Designing a helical binder for a response regulator domain

How do you grip a surface where greasy side chains sit right beside charged ones? The target, a response regulatory domain-containing protein from Bacteroidota, presents isoleucines and a phenylalanine among arginines and polar loop residues. A binder must cover the hydrocarbon without leaving polar groups stranded.

Target sequence: MRDPKDLKILFAEDNRIIQRIAFFTFGQMGIPIDFASNGKEALEMYRNKKYDLILMDMQMPVMDGLEATRQIRAFEKETNPDNRVYIVALTANIISEKKDECLLAGMDDFMEKPFQEQKLRSLLLKSF

Starting binder, 66 residues: NPMSLDELLRLLSRIQRAYERARAAAAREAGGDDEEAEEEDDELEEIVLRMIDELIEEYERQQRAQ

Co-folded model of the target and the binder:
Amino acid sequence: MRDPKDLKILFAEDNRIIQRIAFFTFGQMGIPIDFASNGKEALEMYRNKKYDLILMDMQMPVMDGLEATRQIRAFEKETNPDNRVYIVALTANIISEKKDECLLAGMDDFMEKPFQEQKLRSLLLKSF
Amino acid sequence: NPMSLDELLRLLSRIQRAYERARAAAAREAGGDDEEAEEEDDELEEIVLRMIDELIEEYERQQRAQ
């Protein structure tokens, strides 16, 4: 298992309040995190830096989480198909989320917003 | 009694949900005037961010006193 403090994590979220809470939460865990404010920014950051995990909000301006995921997967297929970033959809209602559409776009898992420290730790332990 | 980290995160979550409801209500009241709604949303956002920062600062002060 990799130490979570060594993971490269990108959090794509347009809501500054959620970003502030996430910054505090990851800070309490000692885990560094980068932020993107929309799907286009997330894609651009991923093109320029290798990430282990992307926490992808489903609804963002400019480019939403589904479209960002599709473009990230297309980029990976063209540049490094063996290096697939783990992408977790962030949704306000995990029960009503269209999971089939998310999985077809290339997402790997789901997490409810606002996230809880314990559920985040469980995700990291399970996946890394 | 000092607030635990879990209690703080639950409070912040309630604040975030309340903000989202207030933002949606303000958008309905503006009647599709996107520029006016965006300005009011920016003001509400700054108020809520300040509340969150104050709660985090208080929590951190309590942790240092422990």
């Amino acid at each position: 298992m990799r130490d979570p403090k060594d993971l490269k994590i990108l959090f794509a979220e347009d809501n500054r309040i959620i970003q502030r809470i996430a910054f505090f939460t990851f800070g309490q865990m000692g885990i560094p995190i980068d932020f993107a404010s929309n799907g286009k920014e997330a894609l651009e950051m991923y093109r320029n830096k290798k990430y282990d995990l992307i926490l992808m909000d489903m609804q963002m301006p400019v480019m939403d989480g589904l479209e960002a995921t599709r473009q990230i997967r297309a980029f990976e297929k063209e540049t490094n198909p063996d290096n697939r970033v783990y992408i977790v959809a962030l949704t306000a209602n995990i029960i009503s989320e269209k999971k089939d559409e998310c999985l077809l776009a290339g997402m790997d898992d789901f997490m409810e917003k606002p996230f809880q420290e314990q559920k985040l730790r469980s995700l990291l332990l399970k996946s890394f | 009694n000092p607030m635990s980290l879990d209690e703080l995160l639950r409070l912040l979550s309630r604040i975030q949900r309340a903000y989202e409801r207030a933002r949606a209500a303000a958008a309905r009241e503006a009647g599709g005037d996107d520029e006016e709604a965006e300005e009011e949303d920016d003001e509400l956002e700054e108020i809520v961010l300040r509340m969150i920062d104050e709660l985090i600062e208080e929590y951190e002060r309590q942790q240092r006193a422990q």

The structures and binding effects here are all a prediction model's presumably reasonable guesses, and none has been measured. Each candidate makes several swaps in the template, the best design so far, and is judged against it. Residues belong to the binder unless marked as the target's.

1. What does R17I/E45W/L49Q do? Predicted affinity falls. I17 settles against target P114, but W45 cannot make the salt bridge that E45 had with target R16. Q49 only grazes target I17, where leucine covered target R16, I17 and R20. The losses seem to outweigh the gain.

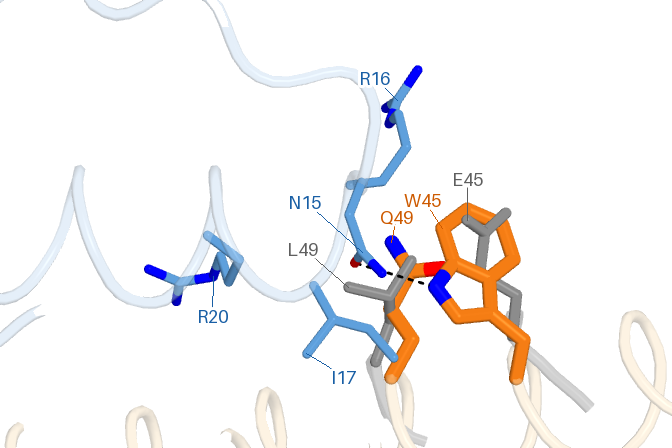
E45W and L49Q near target R16, I17 and R20, with old side chains gray, new ones orange and target residues blue. Dashes in these pictures mark polar contacts in a single prediction; the description keeps to bonds found in a majority of the models.

2. How about L8R/E45D/E46M? Computed binding goes down sharply, and the binder has no reliable placement. L8 lay on target F24, while both glutamates paired with target R16. Adding charge beside the ring while weakening those pairings may be too much.

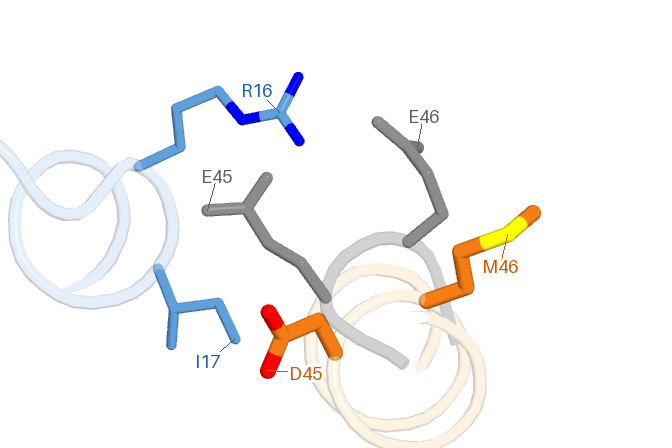
E45D and E46M beside target R16 and I17.

3. How does L8A/E20D/E45M/I52V fare? Predicted binding is about the same. A8 lets go of target F24, but L12 picks it up. M45 trades the salt bridge for packing on target I17, V52 moves from target I17 and I21 to R20, and D20 stays marginal. Neither L8 nor E45 looks indispensable.

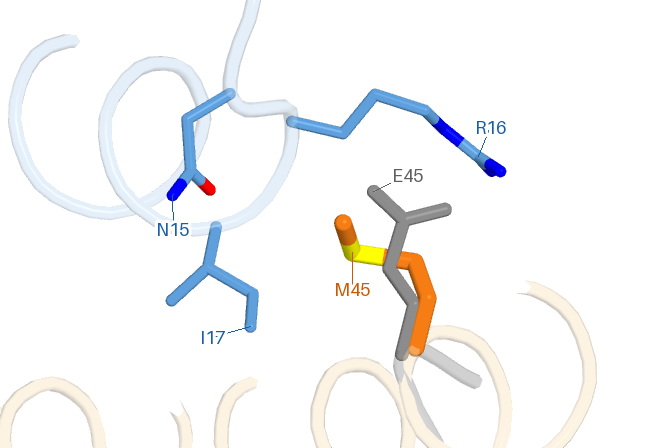
E45M with target N15, R16 and I17.

4. And L5T/I52V/I56W/E60V? The modelled interface deteriorates badly. V52 and the bulky W56 lie on target F24, while T5, L8 and L9 no longer do, and V60 has no steady partner. Crowding the ring from the second helix may push the first away.

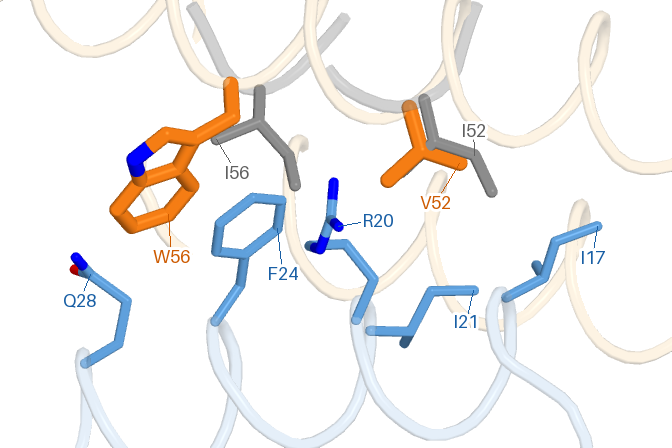
I52V and I56W among target I17, R20, I21, F24 and Q28.

5. What comes of L5I/L8R/Y19W? Predicted binding is far weaker, with no trustworthy arrangement to inspect. The old leucines touched target F24, and Y19 touched target I17. L8R has now featured in two collapses, suggesting that arginine suits this spot poorly, though it never appears alone.

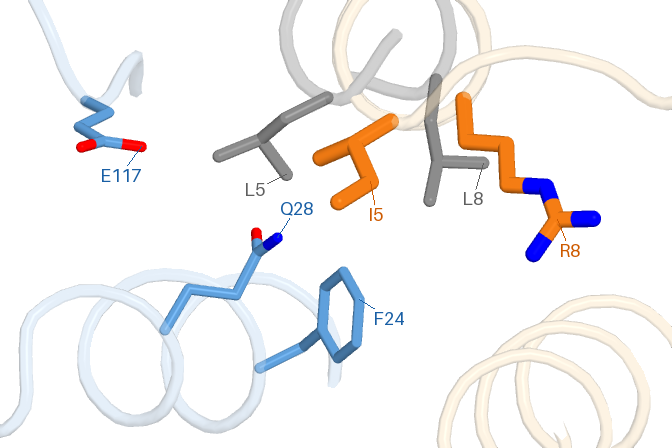
L5I and L8R near target F24, Q28 and E117.

6. Where does L5A/L9M/L49W/Y59K lead? Predicted affinity falls steeply. The binder shifts, and all three swapped residues that covered target F24 leave it. W49 keeps target R20 but loses target R16 and I17. New contacts with target Q116 and I21 apparently cannot compensate.

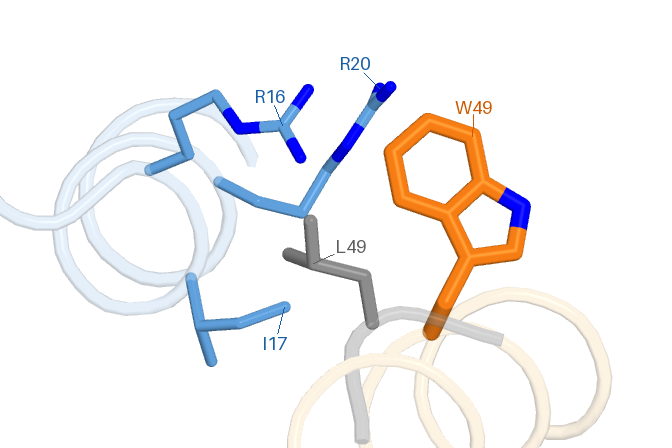
L49W beside target R16, I17 and R20.

7. What about L12I/E45K/D53L? This is predicted to destabilize the complex severely, leaving the docking uncertain. K45 puts a positive charge where glutamate paired with target R16, and L53 cannot pair with target R20. Branching at position 12 could also disturb the packing on target I21.

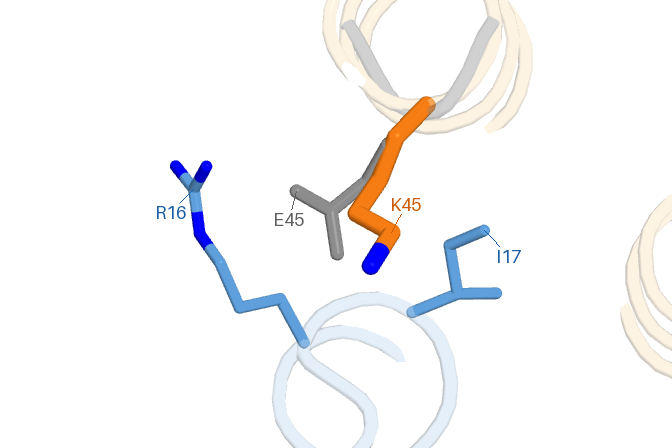
E45K overlaid on the template's pose, near target R16 and I17.

8. What does L5S/S13W/E45Q do? Computed binding goes up, and this becomes the template. S13 touched only target P114, whereas W13 spreads across target I18, I21, P114 and F115 and hydrogen-bonds to the backbone of that phenylalanine. Q45 replaces the salt bridge to target R16 with a hydrogen bond, and S5 merely brushes target F24 and Q28. The indole, a broad ring with an NH donor, is the likeliest contributor, though no candidate isolates it.

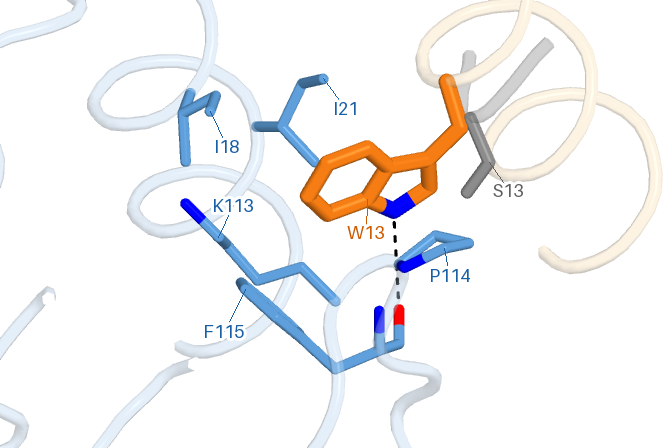
S13W among target I18, I21, K113, P114 and F115.

9. How does W13F/Q16F/Q45D/L49E compare? Predicted binding is much weaker. Lacking the NH, F13 loses the backbone bond, along with target I18, although F16 reaches target P114. D45 and E49 both lose touch with target R16, as does E46. Extra acids near an arginine do not guarantee salt bridges.

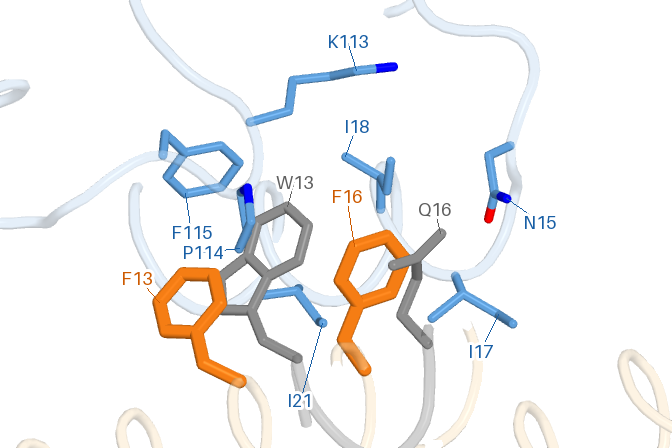
W13F and Q16F with target I17, I18, I21, P114 and F115.

10. What happens with L12K/E20D/V48T/L49Y? Computed binding drops a long way, and no dependable complex emerges. L12 lay against target I21, V48 and L49 against target I17, and E20 hydrogen-bonded to target N15. Polar groups over those isoleucines probably pay heavily to shed their water.

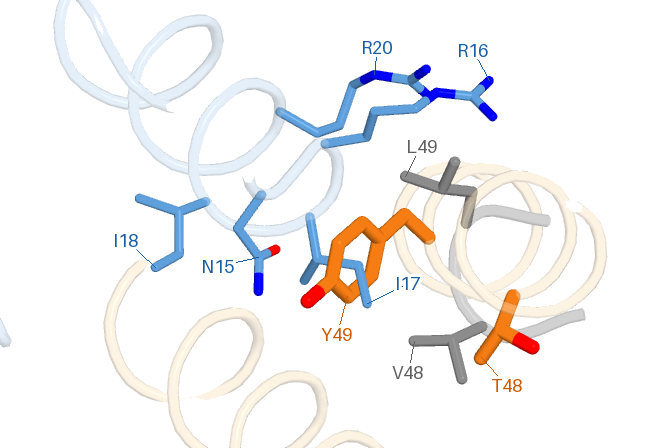
L49Y and V48T overlaid on the template's pose, near target R16, I17 and R20.

11. And W13I/E20S/V48Y/I52E? The modelled interface deteriorates greatly. Of the tryptophan's partners, I13 retains just target I21. S20 loses the bond to target N15, and Y48 scarcely meets target I17. E52 gains a salt bridge to target R20, but that and new hydrogen bonds elsewhere seem a poor exchange for the lost packing.

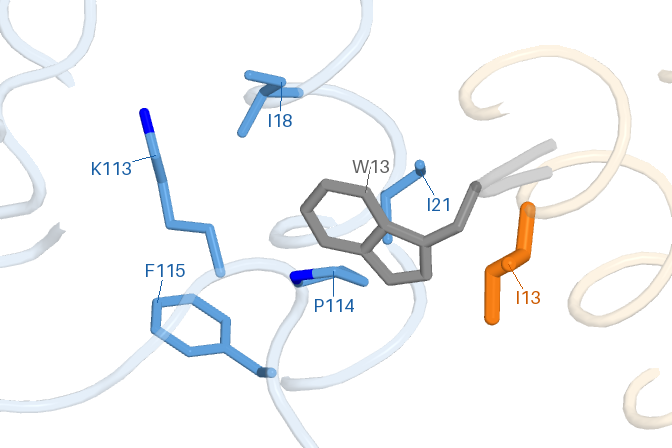
W13I among target I18, I21, K113, P114 and F115.

12. What does L12H/E20L/I52R bring? Predicted affinity plunges, and the binder's position is unresolved. H12 makes the partner of target I21 polar, L20 cannot hydrogen-bond to target N15, and R52 adds positive charge near target R20. Any of these could be responsible.

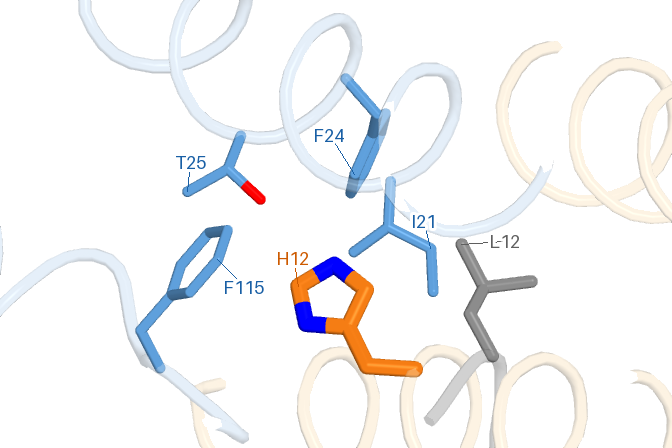
L12H overlaid on the template's pose, near target I21, F24, T25 and F115.

13. How about L8Y/L49F/D53N/Y59D? Computed binding goes down steeply, yet Y8 and F49 keep the leucines' partners. N53 reduces the salt bridge with target R20 to a hydrogen bond, D59 largely uncovers target F24, and Q45 loses its bond to target R16. With other contacts gained, these changes only partly explain so large a drop.

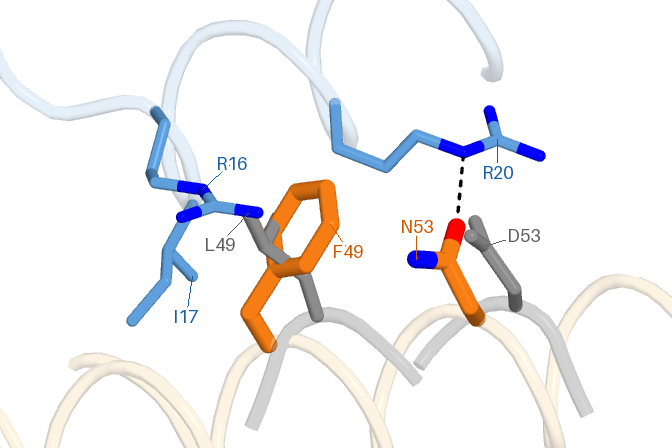
L49F and D53N beside target R16, I17 and R20.

14. Where does Q16N/R17D/Y19W/I52V land? Predicted affinity is essentially unchanged. The shorter N16 gives up target I21 but hydrogen-bonds to target N15. W19 rests on target I17 as tyrosine did, V52 meets target R20, and position 17 stays out of contact. Y19W, also present in candidate 5, can evidently be accommodated.

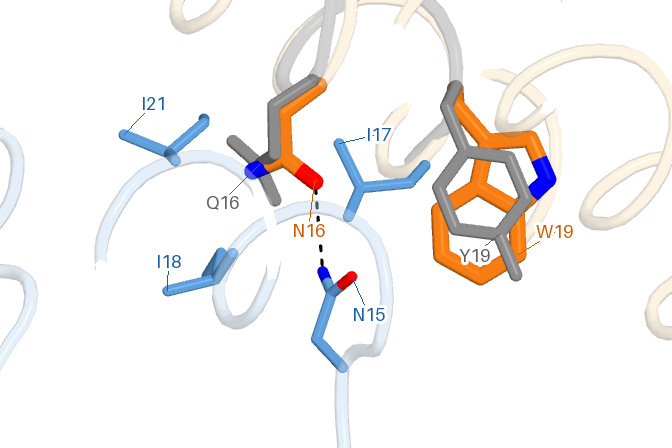
Q16N and Y19W with target N15, I17, I18 and I21.

15. What follows from L9A/E46D/D53S/I56E? Predicted binding is weaker. D46 keeps the salt bridge to target R16, and E56 takes over the one to target R20 that S53 abandons. A9, however, hardly reaches target Q116, where leucine packed. That lost bulk, or the new charge against target F24 at position 56, may be the cost.

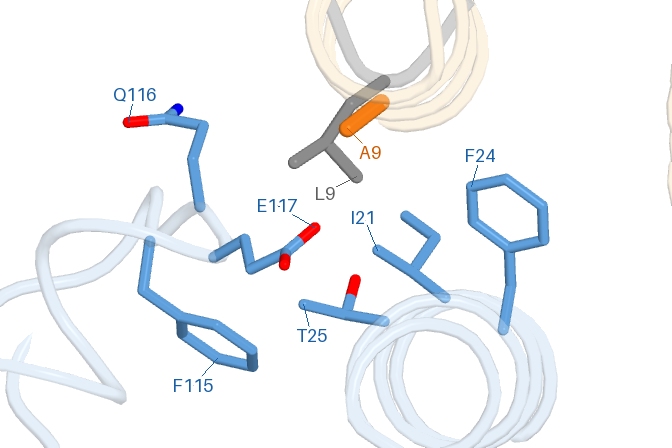
L9A near target F24, T25 and Q116.

16. What does L9I/I15L/Q16D/D53E do? It is predicted to stabilize the complex and becomes the template. I9 adds target F24 and T25 to its contact with target Q116. D16 hydrogen-bonds to target N15, and the longer E53 lies along target R20 while keeping the salt bridge. L15 stays clear of the target. These gains plausibly act together, outweighing the lost bond between Q45 and target R16.

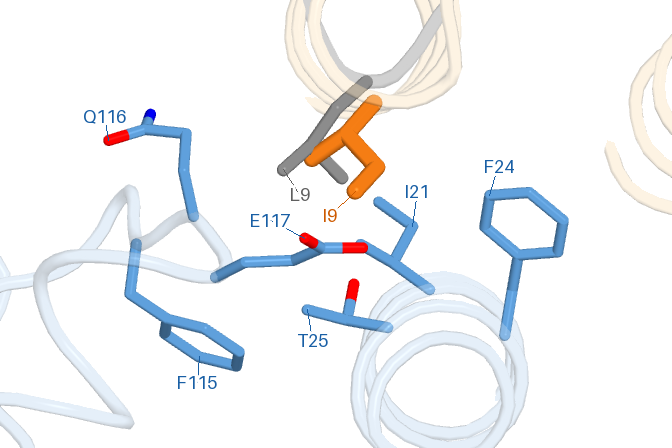
L9I near target F24, T25 and Q116.

17. How does R10T/L12M/I52V fare? Computed binding holds roughly level, so the template stays. T10 gains a hydrogen bond to target Q116, flexible M12 spans target I21 and F24, and V52 moves from target I17 to R20. D6 comes close to the like-charged target E117, perhaps cancelling the gains.

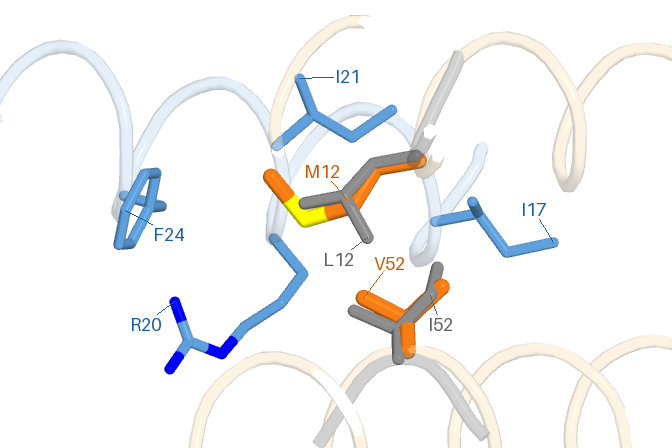
L12M and I52V among target I17, R20, I21 and F24.

The best design overall is candidate 16, carrying L5S/L9I/S13W/I15L/Q16D/E45Q/D53E. Its predicted binding is far stronger than the starting binder's, and its interface is modelled with confidence.

Final sequence: NPMSSDELIRLLWRLDRAYERARAAAAREAGGDDEEAEEEDDELQEIVLRMIEELIEEYERQQRAQ

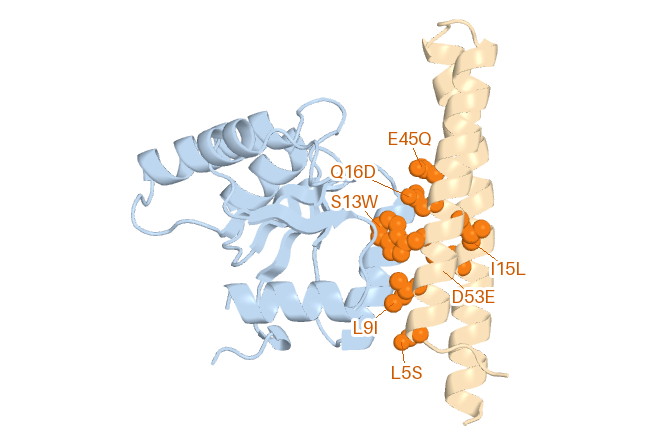
The final complex, with the target pale blue, the binder pale orange and side chains that differ from the start as orange spheres.

So what does this target want? The predictions favor tryptophan at position 13, covering target I18, I21, P114 and F115 while bonding to the backbone. They favor nonpolar cover along the target's helix: L8, I9, I56 and Y59 on target F24, leucine or methionine at 12 on target I21, and Y19, V48 and L49 on target I17. Around that core, they favor acids at 46 and 53 for target R16 and R20, and hydrogen-bonding side chains at 16 and 20 for target N15.

They disfavor arginine at 8, polar residues at 12, smaller side chains at 13 and positive charge facing the target's arginines. Every candidate that replaces L49, whether with a polar or an aromatic residue, also loses predicted affinity. Since the swaps always come in groups, each of these preferences remains an inference.